Researcher: The surface this antibody Fv covers is mostly beta strands, mixing hydrophobic and charged side chains, on small ribosomal subunit protein uS10 from a Micrarchaeota archaeon.

The target sequence: MGKVRIKLLGRDSKELDELCRQIVEIAKAGGVRVSGPIPLPTKKLIVPTRRTPCGDGSDTYERWIMKIHKRLIEIEGDERILRQIIRVKVPDTVRIEMTIS

The starting design: VH: QVQLQQSGPRLVRPSQTLSLTCAISGDSIKMFDNRWSWIRQSPSRGLEWLGRTYHLIAWRNDYAVSVKSRITVNPDTSRNQFTLQLNSVTPEDTALYYCARAKVIIGSGGGTYFDYWGQGTLVTVSS VL: QSALTQPASVSGSPGQSITISCTGTSSDIGGYNYVNWYQQHPDKAPKVLLYEVSKRPSGVSSRFSGSKSGNTASLTISGLQAEDQADYHCSSLDNNAEVVFGGGTKLTVL

The predicted pose of the binder on its target:
């Protein structure tokens, strides 16, 4: 019986928390053990962009910073429950990574 | 598994537009940490990055200065693909063209590396 | 014309260590720690070996290591094997936020 780790990454913490709520409800309704959602440390996504050429003449670039929020959910492995979780509609602003241990 | 599948013509006449398509499976073109690039390879210039498209809040494009006046890279979210258009080609644009995914390393200074590549398309520009 | 300079070729015998250099300027390799190394076998797309100078992706052998000093990055291959015979390319981020590549190095395993 393996554990399933579900990591959710995105820029909108409210969106992540709503997705986490949906996943946790599926697991609880299915009677499997669930822990989380655990907020993991927020990380930065750095976007280097070419600085506009007006007035500078320099080749240095600008950095745009986006905060990436992270959540972790662990559930007992159950094929029936995992099939339900896979059906959750995930927006393109959220990356989900699942691993089985 | 992410896969990139290229398509497009292999022979283009000078002054015309080179047009290639890269279809993506196993990941979303719109994912915030993906960067979708075109790279070409020739014996005289080696590997040459041409440009990229990606989506953060809106679609963005970055183009190599050497081709900026002639290049367009267009995403197509409905088909999960992106295209290269290179206008006014000359025989010096003859090369093996690749599409590639670069993943942004979250929590670093913005470094990327190309982890998935298309199969390559040898495009010849000649009369 | 590549922005980064690599030797055109290197060779070594099985079991030996070899080093491939990649030299740029303060505007790329010297200014940033975003040197990547790619291996390319004939008729294949490049495959990443190292990123951020010395980090290995999952699945890449520990025989591949990287370092940087000033404007020069180095790829070292230890315990050379026949399948290491390939072309090797370096890349870096530059001051224009572009990706620049070296001209490539052909490694021959004797």
């Amino acid at each position: 019986m393996g554990k399933v780790r579900i990591k959710l990454l995105g820029r909108d913490s409210k969106e992540l928390d709503e997705l986490c709520r949906q996943i946790v409800e599926i697991a609880k309704a299915g009677g499997v053990r669930v822990s989380g959602p655990i907020p993991l440390p927020t990380k930065k996504l750095i976007v280097p962009t070419r600085r506009t050429p007006c007035g500078d003449g320099s080749d240095t670039y600008e950095r745009w910073i986006m905060k990436i929020h992270k959540r972790l959910i662990e559930i007992e492995g159950d094929e029936r429950i995992l099939r339900q979780i896979i059906r959750v509609k995930v927006p393109d602003t959220v990356r989900i990574e699942m691993t089985i241990s | 598994q992410v896969q990139l599948q290229q398509s497009g013509p292999r022979l283009v006449r000078p002054s015309q537009t080179l047009s290639l398509t890269c279809a993506i499976s196993g990941d979303s073109i719109k994912m915030f940490d993906n960067r979708w690039s075109w790279i070409r390879q020739s014996p005289s210039r080696g590997l040459e990055w041409l440009g990229r498209t990606y989506h953060l809040i809106a679609w963005r494009n970055d183009y190599a200065v050497s081709v900026k006046s002639r290049i367009t890279v267009n995403p197509d979210t409905s088909r999960n693909q992106f295209t290269l258009q290179l206008n006014s080609v000359t025989p010096e644009d003859t090369a093996l063209y690749y599409c590639a995914r670069a993943k942004v390393i979250i929590g670093s200074g913005g470094g990327t590396y190309f982890d998935y590549w298309g199969q390559g398309t040898l495009v010849t520009v000649s009369s | 014309q590549s922005a980064l300079t690599q030797p055109a070729s290197v060779s070594g015998s099985p079991g030996q260590s070899i080093t491939i250099s990649c030299t740029g300027t303060s505007s790329d390799i010297g200014g940033y720690n975003y040197v990547n190394w790619y291996q390319q076998h004939p008729d294949k797309a490049p495959k990443v070996l190292l990123y951020e100078v010395s980090k290995r992706p999952s699945g890449v052998s520990s025989r591949f290591s990287g370092s940087k000093s000033g404007n020069t990055a180095s790829l070292t291959i230890s315990g050379l094997q026949a399948e290491d015979q390939a072309d090797y390319h370096c890349s870096s981020l530059d001051n224009n936020a572009e990706v620049v590549f070296g001209g490539g190095t052909k490694l021959t395993v004797l």

Modeller: Every structure here is computed, so each effect on binding is a prediction, not a measurement. Numbering is sequential along each chain. Binder residues are marked heavy or light; all others are the target's.

Researcher: Heavy Met31 rests on target Asp92, Val94 and Arg95, light Leu93 on Pro48, and heavy Ile105 has no stable partner. Does changing heavy methionine 31 to serine, heavy isoleucine 105 to threonine and light leucine 93 to valine cost binding?

Modeller: Yes, the predicted loss is large, so the starting design stays. No reliable pose emerges, though shrinking two contacting side chains plausibly removes useful packing.

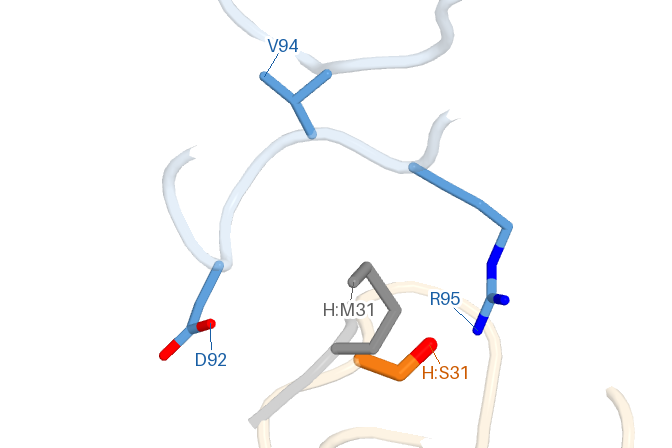
Heavy methionine 31 to serine, overlaid on the earlier pose, with the old side chain gray, the new orange, and target Asp92, Val94 and Arg95 blue. In every panel, a dashed line is a polar contact in that particular model; some don't hold up in repeat predictions, and the text doesn't count them.

Researcher: Heavy Asn34 grazes target Arg95, and heavy Arg35 grazes Leu45 and Val47. What is the verdict on heavy asparagine 34 to leucine with heavy arginine 35 to glutamine?

Modeller: Tighter, by prediction, and both carry forward. The new residues hardly reach the target, but heavy Phe32 gains packing on Arg95 and heavy Tyr54 hydrogen-bonds to Thr49, while some packing elsewhere goes. Removing a charge beside hydrophobic residues may help, though neither substitution is isolated.

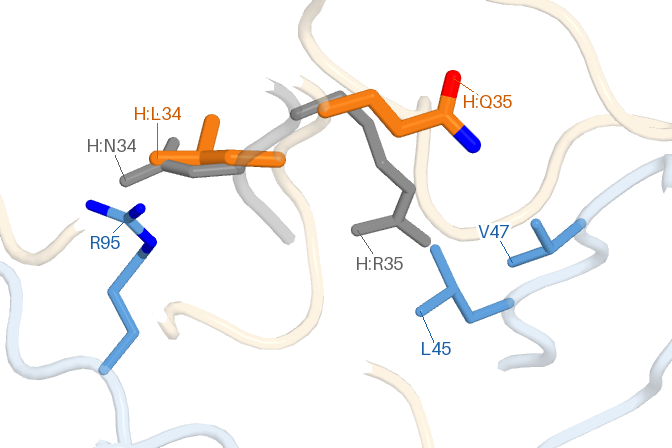
Heavy asparagine 34 to leucine and heavy arginine 35 to glutamine, with target Leu45, Val47 and Arg95.

Researcher: Heavy Met31 contacts target Asp92 and Arg95, heavy Arg60 lies on Trp64, and heavy Lys103 sits near the likewise positive Arg95. After heavy methionine 31 to arginine, heavy arginine 60 to serine and heavy lysine 103 to arginine, does the binder attach better?

Modeller: No, it is predicted to attach less well. The pose changes: heavy Ser60 hydrogen-bonds to Glu79, and neither new arginine finds a lasting partner. Lost packing may be responsible.

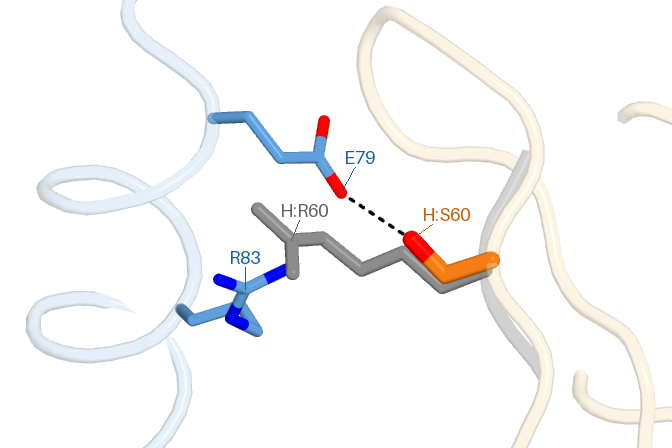
Heavy arginine 60 to serine, with the old binder overlaid on the new pose beside target Glu79 and Arg83.

Researcher: Heavy Leu56 contacts target Val47 and Trp64; light Asn95 skims Asp59 and Tyr61. With heavy leucine 56 to isoleucine and light asparagine 95 to tyrosine, is binding tighter or looser than in the best design so far?

Modeller: Neither; predicted binding is similar, and they are not kept. Heavy Ile56 contacts Val47 and Met66 and makes a backbone hydrogen bond to Arg11. Light Tyr95 gains packing and a backbone bond with Thr60, while light Asn96 loses its bond to Arg50, perhaps an even trade.

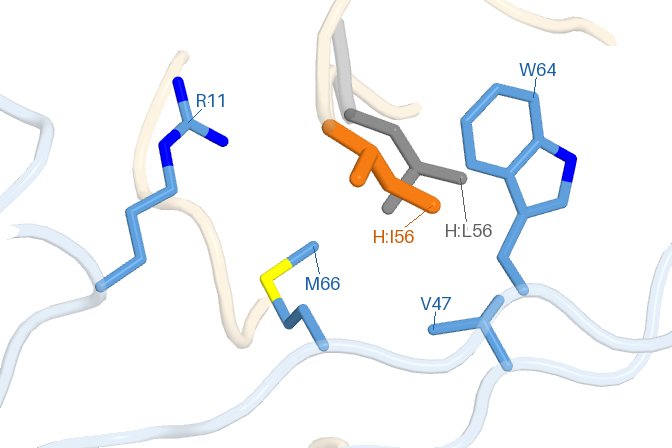
Heavy leucine 56 to isoleucine, with target Arg11, Val47, Trp64 and Met66.

Researcher: Heavy Met31 lies against target Asp92 and Arg95, heavy Ile57 against Trp64, and heavy Ile105 brushes Leu45. Is there a cost to heavy methionine 31 to alanine, heavy isoleucine 57 to lysine and heavy isoleucine 105 to proline?

Modeller: Yes, modelled binding weakens. Heavy Lys57 and heavy Pro105 keep similar contacts, but heavy Ala31 scarcely reaches its partners, and heavy Phe32 leaves Leu9 and Gly10. Alanine may be too short, though the other substitutions could contribute.

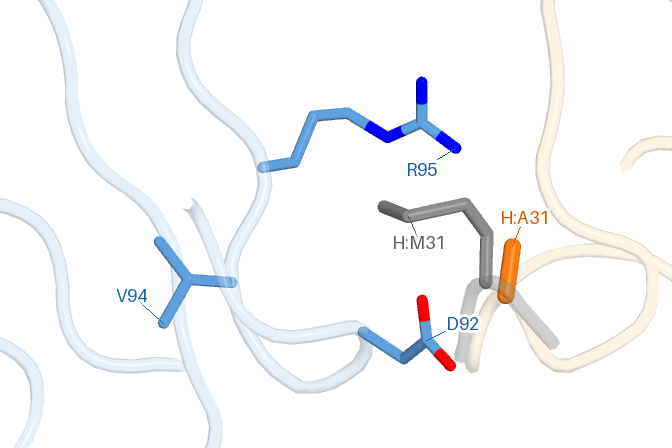
Heavy methionine 31 to alanine, with target Asp92, Val94 and Arg95.

Researcher: Heavy Ile105 brushes target Leu45, and light Ala97 sits against Pro48, Thr49 and Tyr61. Heavy isoleucine 105 to leucine with light alanine 97 to valine: tighter, looser or the same?

Modeller: About the same in the prediction, so neither stays. Heavy Leu105 remains peripheral and light Val97 adds Arg50. Heavy Tyr54 loses its Thr49 hydrogen bond, possibly offsetting the added packing.

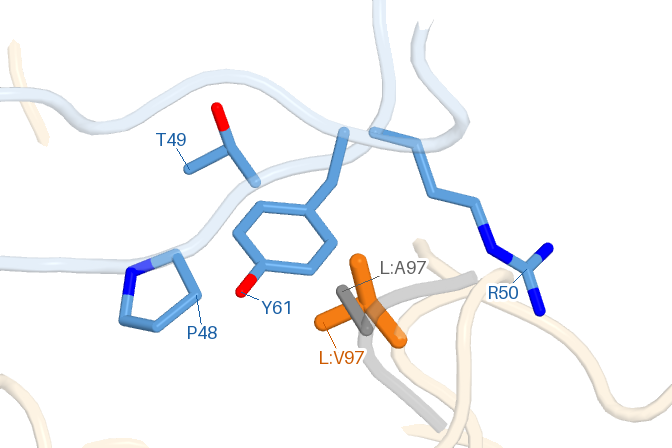
Light alanine 97 to valine, with target Pro48, Thr49, Arg50 and Tyr61.

Researcher: Light Val99 has no regular target contact. Does light valine 99 to threonine improve attachment?

Modeller: No, it is modelled about as before and is not kept. The similarly sized threonine finds no partner either, which probably explains the indifference.

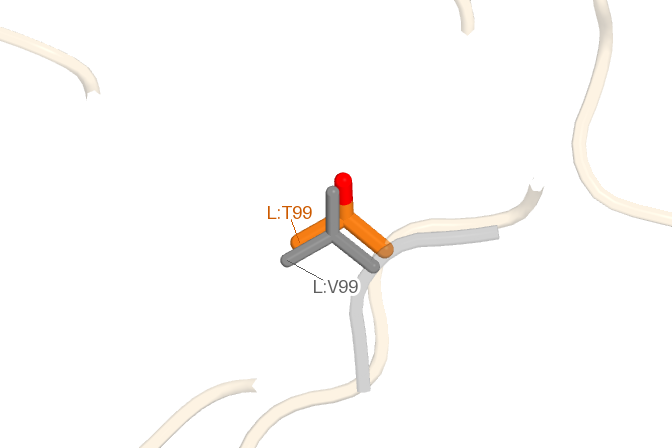
Light valine 99 to threonine, with no target residue near enough to draw.

Researcher: Heavy Gly107 hydrogen-bonds to target Lys44, backbone to backbone. Does the heavy glycine 107 to serine variant bind more tightly or more loosely?

Modeller: More loosely, by prediction. The bond survives, but among other shifts heavy Ile106 loses Ile68. Glycine allows backbone shapes that other residues resist, and this loop may need one.

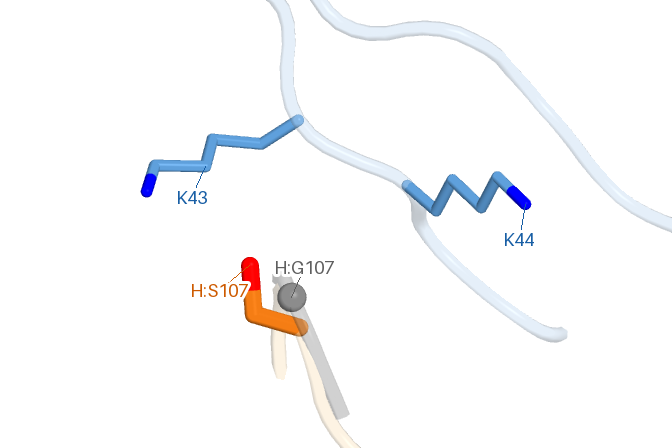
Heavy glycine 107 to serine, with target Lys43 and Lys44.

Researcher: Heavy Arg60 rests on target Trp64, heavy Gly107 bonds to Lys44, and heavy Gly109 skims Ile46 and Arg63. Do heavy arginine 60 to lysine, heavy glycine 107 to threonine and heavy glycine 109 to serine cost anything?

Modeller: Yes, computed binding falls. Heavy Lys60 hydrogen-bonds to Thr49 and the Arg50 backbone, but heavy Thr107 loses the Lys44 bond. That fits a preference for glycine there, without isolating it.

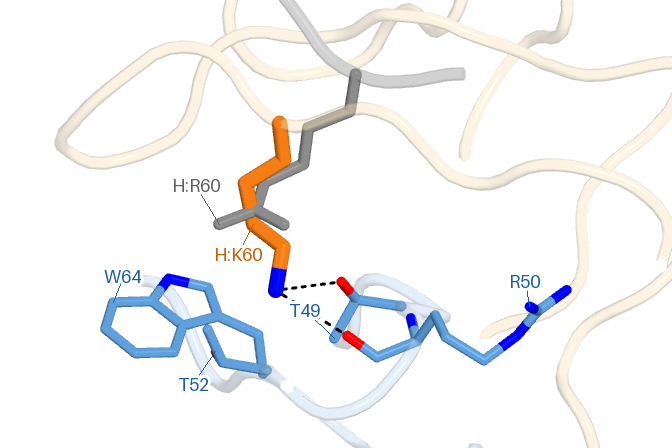
Heavy arginine 60 to lysine, with target Thr49, Arg50, Thr52 and Trp64.

Researcher: Heavy Arg60 contacts target Trp64, heavy Val104 contacts Leu45, and heavy Thr112 touches nothing consistently. What is the verdict on heavy arginine 60 to lysine, heavy valine 104 to methionine and heavy threonine 112 to serine?

Modeller: Tighter, as modelled, and all three carry forward. Heavy Lys60 settles on Thr49, heavy Met104 reaches Val47, and heavy Ser112 stays unengaged. The first two may fit this strand better, but the credit cannot be divided.

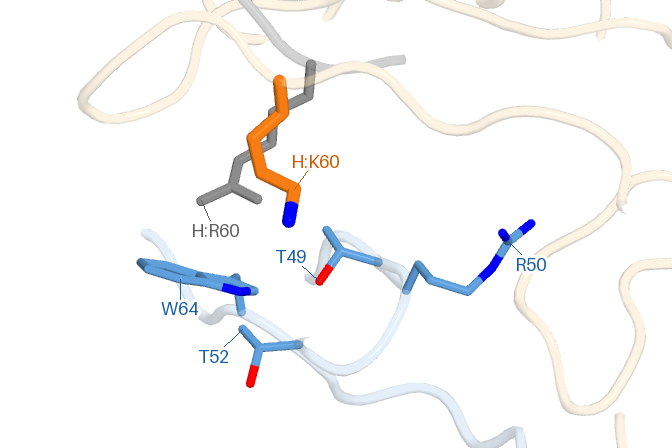
Heavy arginine 60 to lysine, with target Thr49, Arg50, Thr52 and Trp64.

Researcher: Heavy His55 lacks a stable contact, heavy Met104 meets target Val47, and heavy Gly107 bonds to Lys44. Do heavy histidine 55 to arginine, heavy methionine 104 to valine and heavy glycine 107 to serine tighten or loosen binding?

Modeller: They are predicted to loosen it. Heavy Arg55 finds no partner, heavy Val104 returns to Leu45, and heavy Ser107 keeps the bond. Heavy Ile106 loses Ile68, as with that serine alone, suggesting a shared cause.

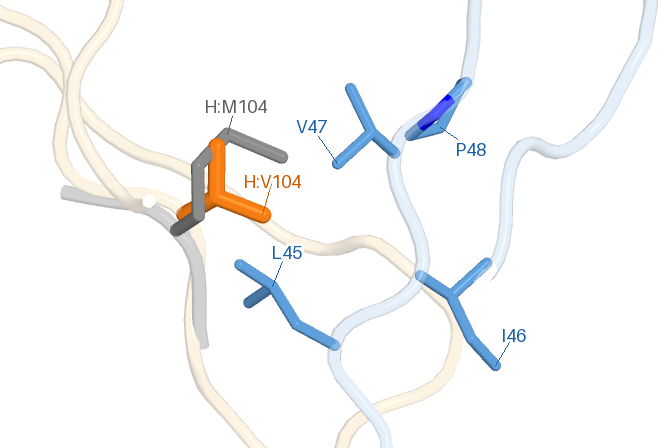
Heavy methionine 104 to valine, with target Leu45, Ile46, Val47 and Pro48.

Researcher: Heavy Tyr54 now only grazes target Val47, Pro48 and Thr49. Does heavy tyrosine 54 to phenylalanine cost binding?

Modeller: No, it gains predicted binding and becomes the best design so far. The ring settles against Val47, heavy Leu56 regains Met66, and heavy Asp62 hydrogen-bonds to Thr49. Dropping a hydroxyl, which is costly to bury without a partner, probably lets the ring fit this hydrophobic spot.

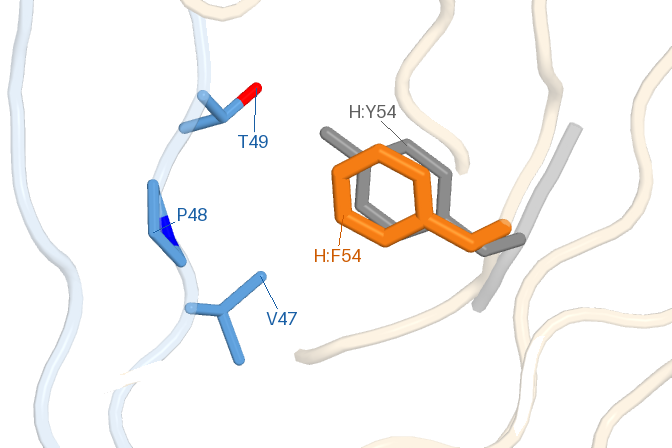
Heavy tyrosine 54 to phenylalanine, with target Val47, Pro48 and Thr49.

Researcher: Heavy Lys60 now lies on target Thr49 and hydrogen-bonds to the Arg50 backbone; heavy Gly107 bonds to Lys44. Is attachment better after heavy lysine 60 to serine and heavy glycine 107 to serine?

Modeller: No, it is predicted to be far weaker. Heavy Ser107 keeps its bond, but heavy Ser60 holds nothing steadily, presumably lacking the reach. Either substitution could contribute.

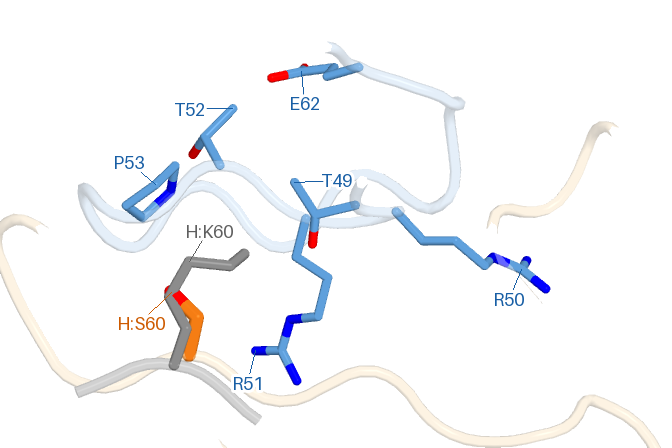
Heavy lysine 60 to serine, with target residues including Thr49, Arg50 and Glu62.

Researcher: Take heavy lysine 60 to serine alone, starting from those same Thr49 and Arg50 contacts. Is binding tighter or looser?

Modeller: Far looser, as computed. Heavy Ser60 hydrogen-bonds to Glu79 instead, and light Tyr34 loses Pro48. This substitution suffices for a large loss, suggesting that the long lysine helps anchor the pose.

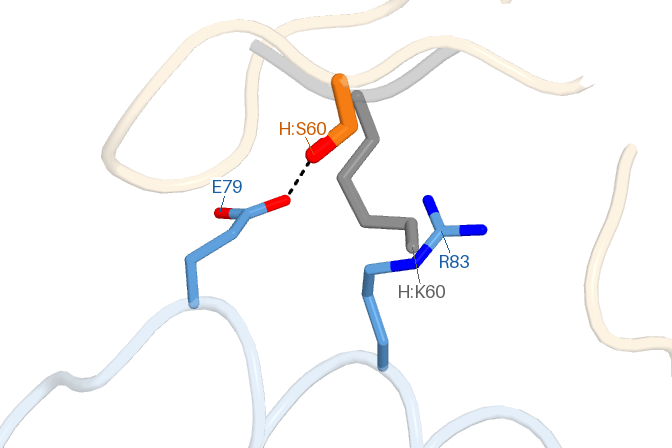
Heavy lysine 60 to serine, with the old binder overlaid on the new pose beside target Glu79 and Arg83.

Researcher: Heavy Leu34 skims target Arg95, heavy Gly110 skims Ile46 and Pro48, and light Ala97 contacts Thr49 and Tyr61. Is anything lost with heavy leucine 34 to phenylalanine, heavy glycine 110 to histidine and light alanine 97 to glycine?

Modeller: Yes, predicted binding drops sharply. With no dependable pose, contacts cannot explain it. Added heavy-chain bulk and lost light-chain packing are both candidates.

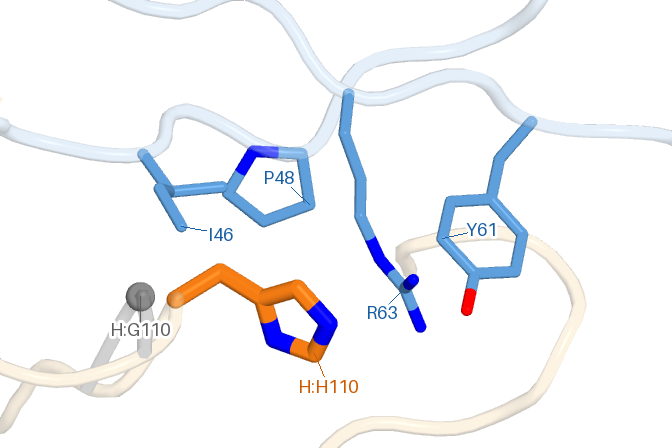
Heavy glycine 110 to histidine, with target Ile46, Pro48, Tyr61 and Arg63.

Researcher: Heavy Gly109 brushes target Ile46 and Arg63. Heavy glycine 109 to alanine: tighter, looser or the same?

Modeller: About the same, by prediction, so glycine stays. Alanine makes the same faint contacts, suggesting room for a methyl group but no reward.

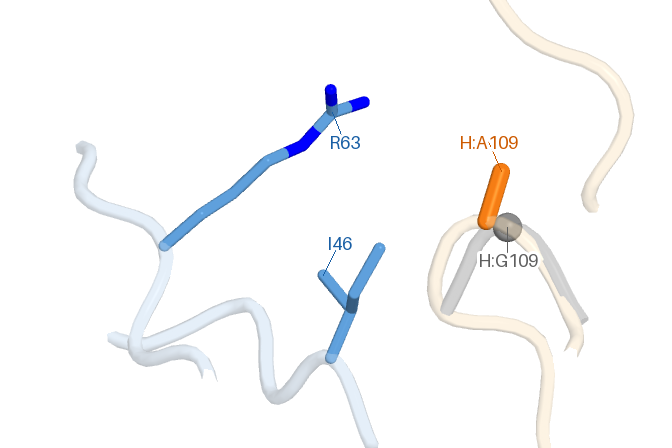
Heavy glycine 109 to alanine, with target Ile46 and Arg63.

Researcher: Heavy Phe54 meets target Val47, heavy Lys60 holds Thr49 and Arg50, and heavy Ile105 grazes Leu45. Do heavy phenylalanine 54 to tyrosine, heavy lysine 60 to serine and heavy isoleucine 105 to proline improve attachment?

Modeller: No, modelled attachment is far poorer, with no trustworthy pose. The first two each go against a preference seen in isolation, which probably explains much of it; the proline's share is unknown.

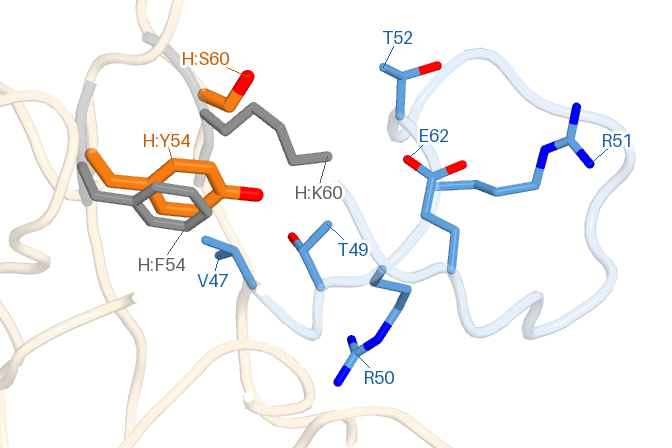
Heavy lysine 60 to serine and heavy phenylalanine 54 to tyrosine, overlaid on the earlier pose near target Val47, Thr49 and Arg50.

Researcher: Heavy Gly110 only just reaches target Ile46 and Pro48. With heavy glycine 110 to leucine, is binding tighter or looser than in the best design so far?

Modeller: Far looser in the prediction. Leucine presses against Ile46, Pro48 and Arg63, and Pro48 gains other partners, but light Tyr34 and light Leu93 both lose it. The bulk may displace the light chain or strain the loop, so new contacts need not mean a better fit.

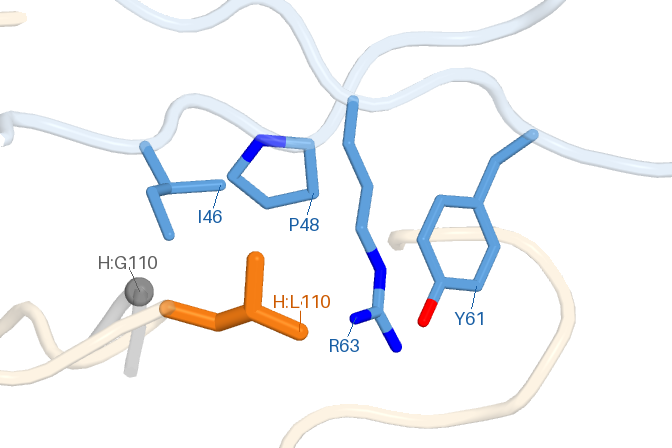
Heavy glycine 110 to leucine, with target Ile46, Pro48, Tyr61 and Arg63.

Researcher: Which design is best overall?

Modeller: The one carrying heavy Leu34, Gln35, Phe54, Lys60, Met104 and Ser112, with the light chain unchanged. It is predicted to bind far better than the start, with moderate confidence in its interface.

Its sequence: VH: QVQLQQSGPRLVRPSQTLSLTCAISGDSIKMFDLQWSWIRQSPSRGLEWLGRTFHLIAWKNDYAVSVKSRITVNPDTSRNQFTLQLNSVTPEDTALYYCARAKMIIGSGGGSYFDYWGQGTLVTVSS VL: QSALTQPASVSGSPGQSITISCTGTSSDIGGYNYVNWYQQHPDKAPKVLLYEVSKRPSGVSSRFSGSKSGNTASLTISGLQAEDQADYHCSSLDNNAEVVFGGGTKLTVL

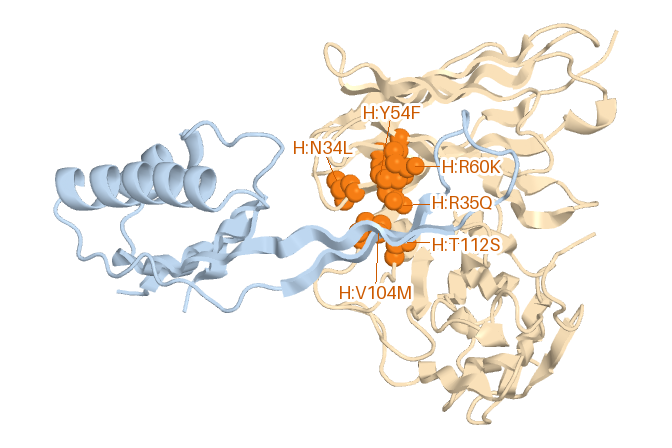
The final complex, with the target pale blue, the binder pale orange, and side chains that differ from the start as orange spheres.

Researcher: What does this target want from a binder?

Modeller: The predictions favor hydrophobic cover for its strands: heavy Phe32 around Leu9, Leu45 and Ile68; heavy Phe54, Leu56 and Met104 on target Val47; and light Tyr34 and Leu93 on target Pro48. Heavy Met31 lies along Asp92 and Arg95. Acidic residues supply salt bridges, heavy Asp27 and Asp33 to target Arg95 and light Glu98 to Arg50, though no variant tests them.

The clearest predicted preferences are phenylalanine over tyrosine at heavy 54, a long lysine at heavy 60 reaching Thr49 and the Arg50 backbone, and glycine at heavy 107 and 110. The predictions disfavor serine at heavy 60, added side chains at those two glycines and, less certainly, replacing heavy Met31.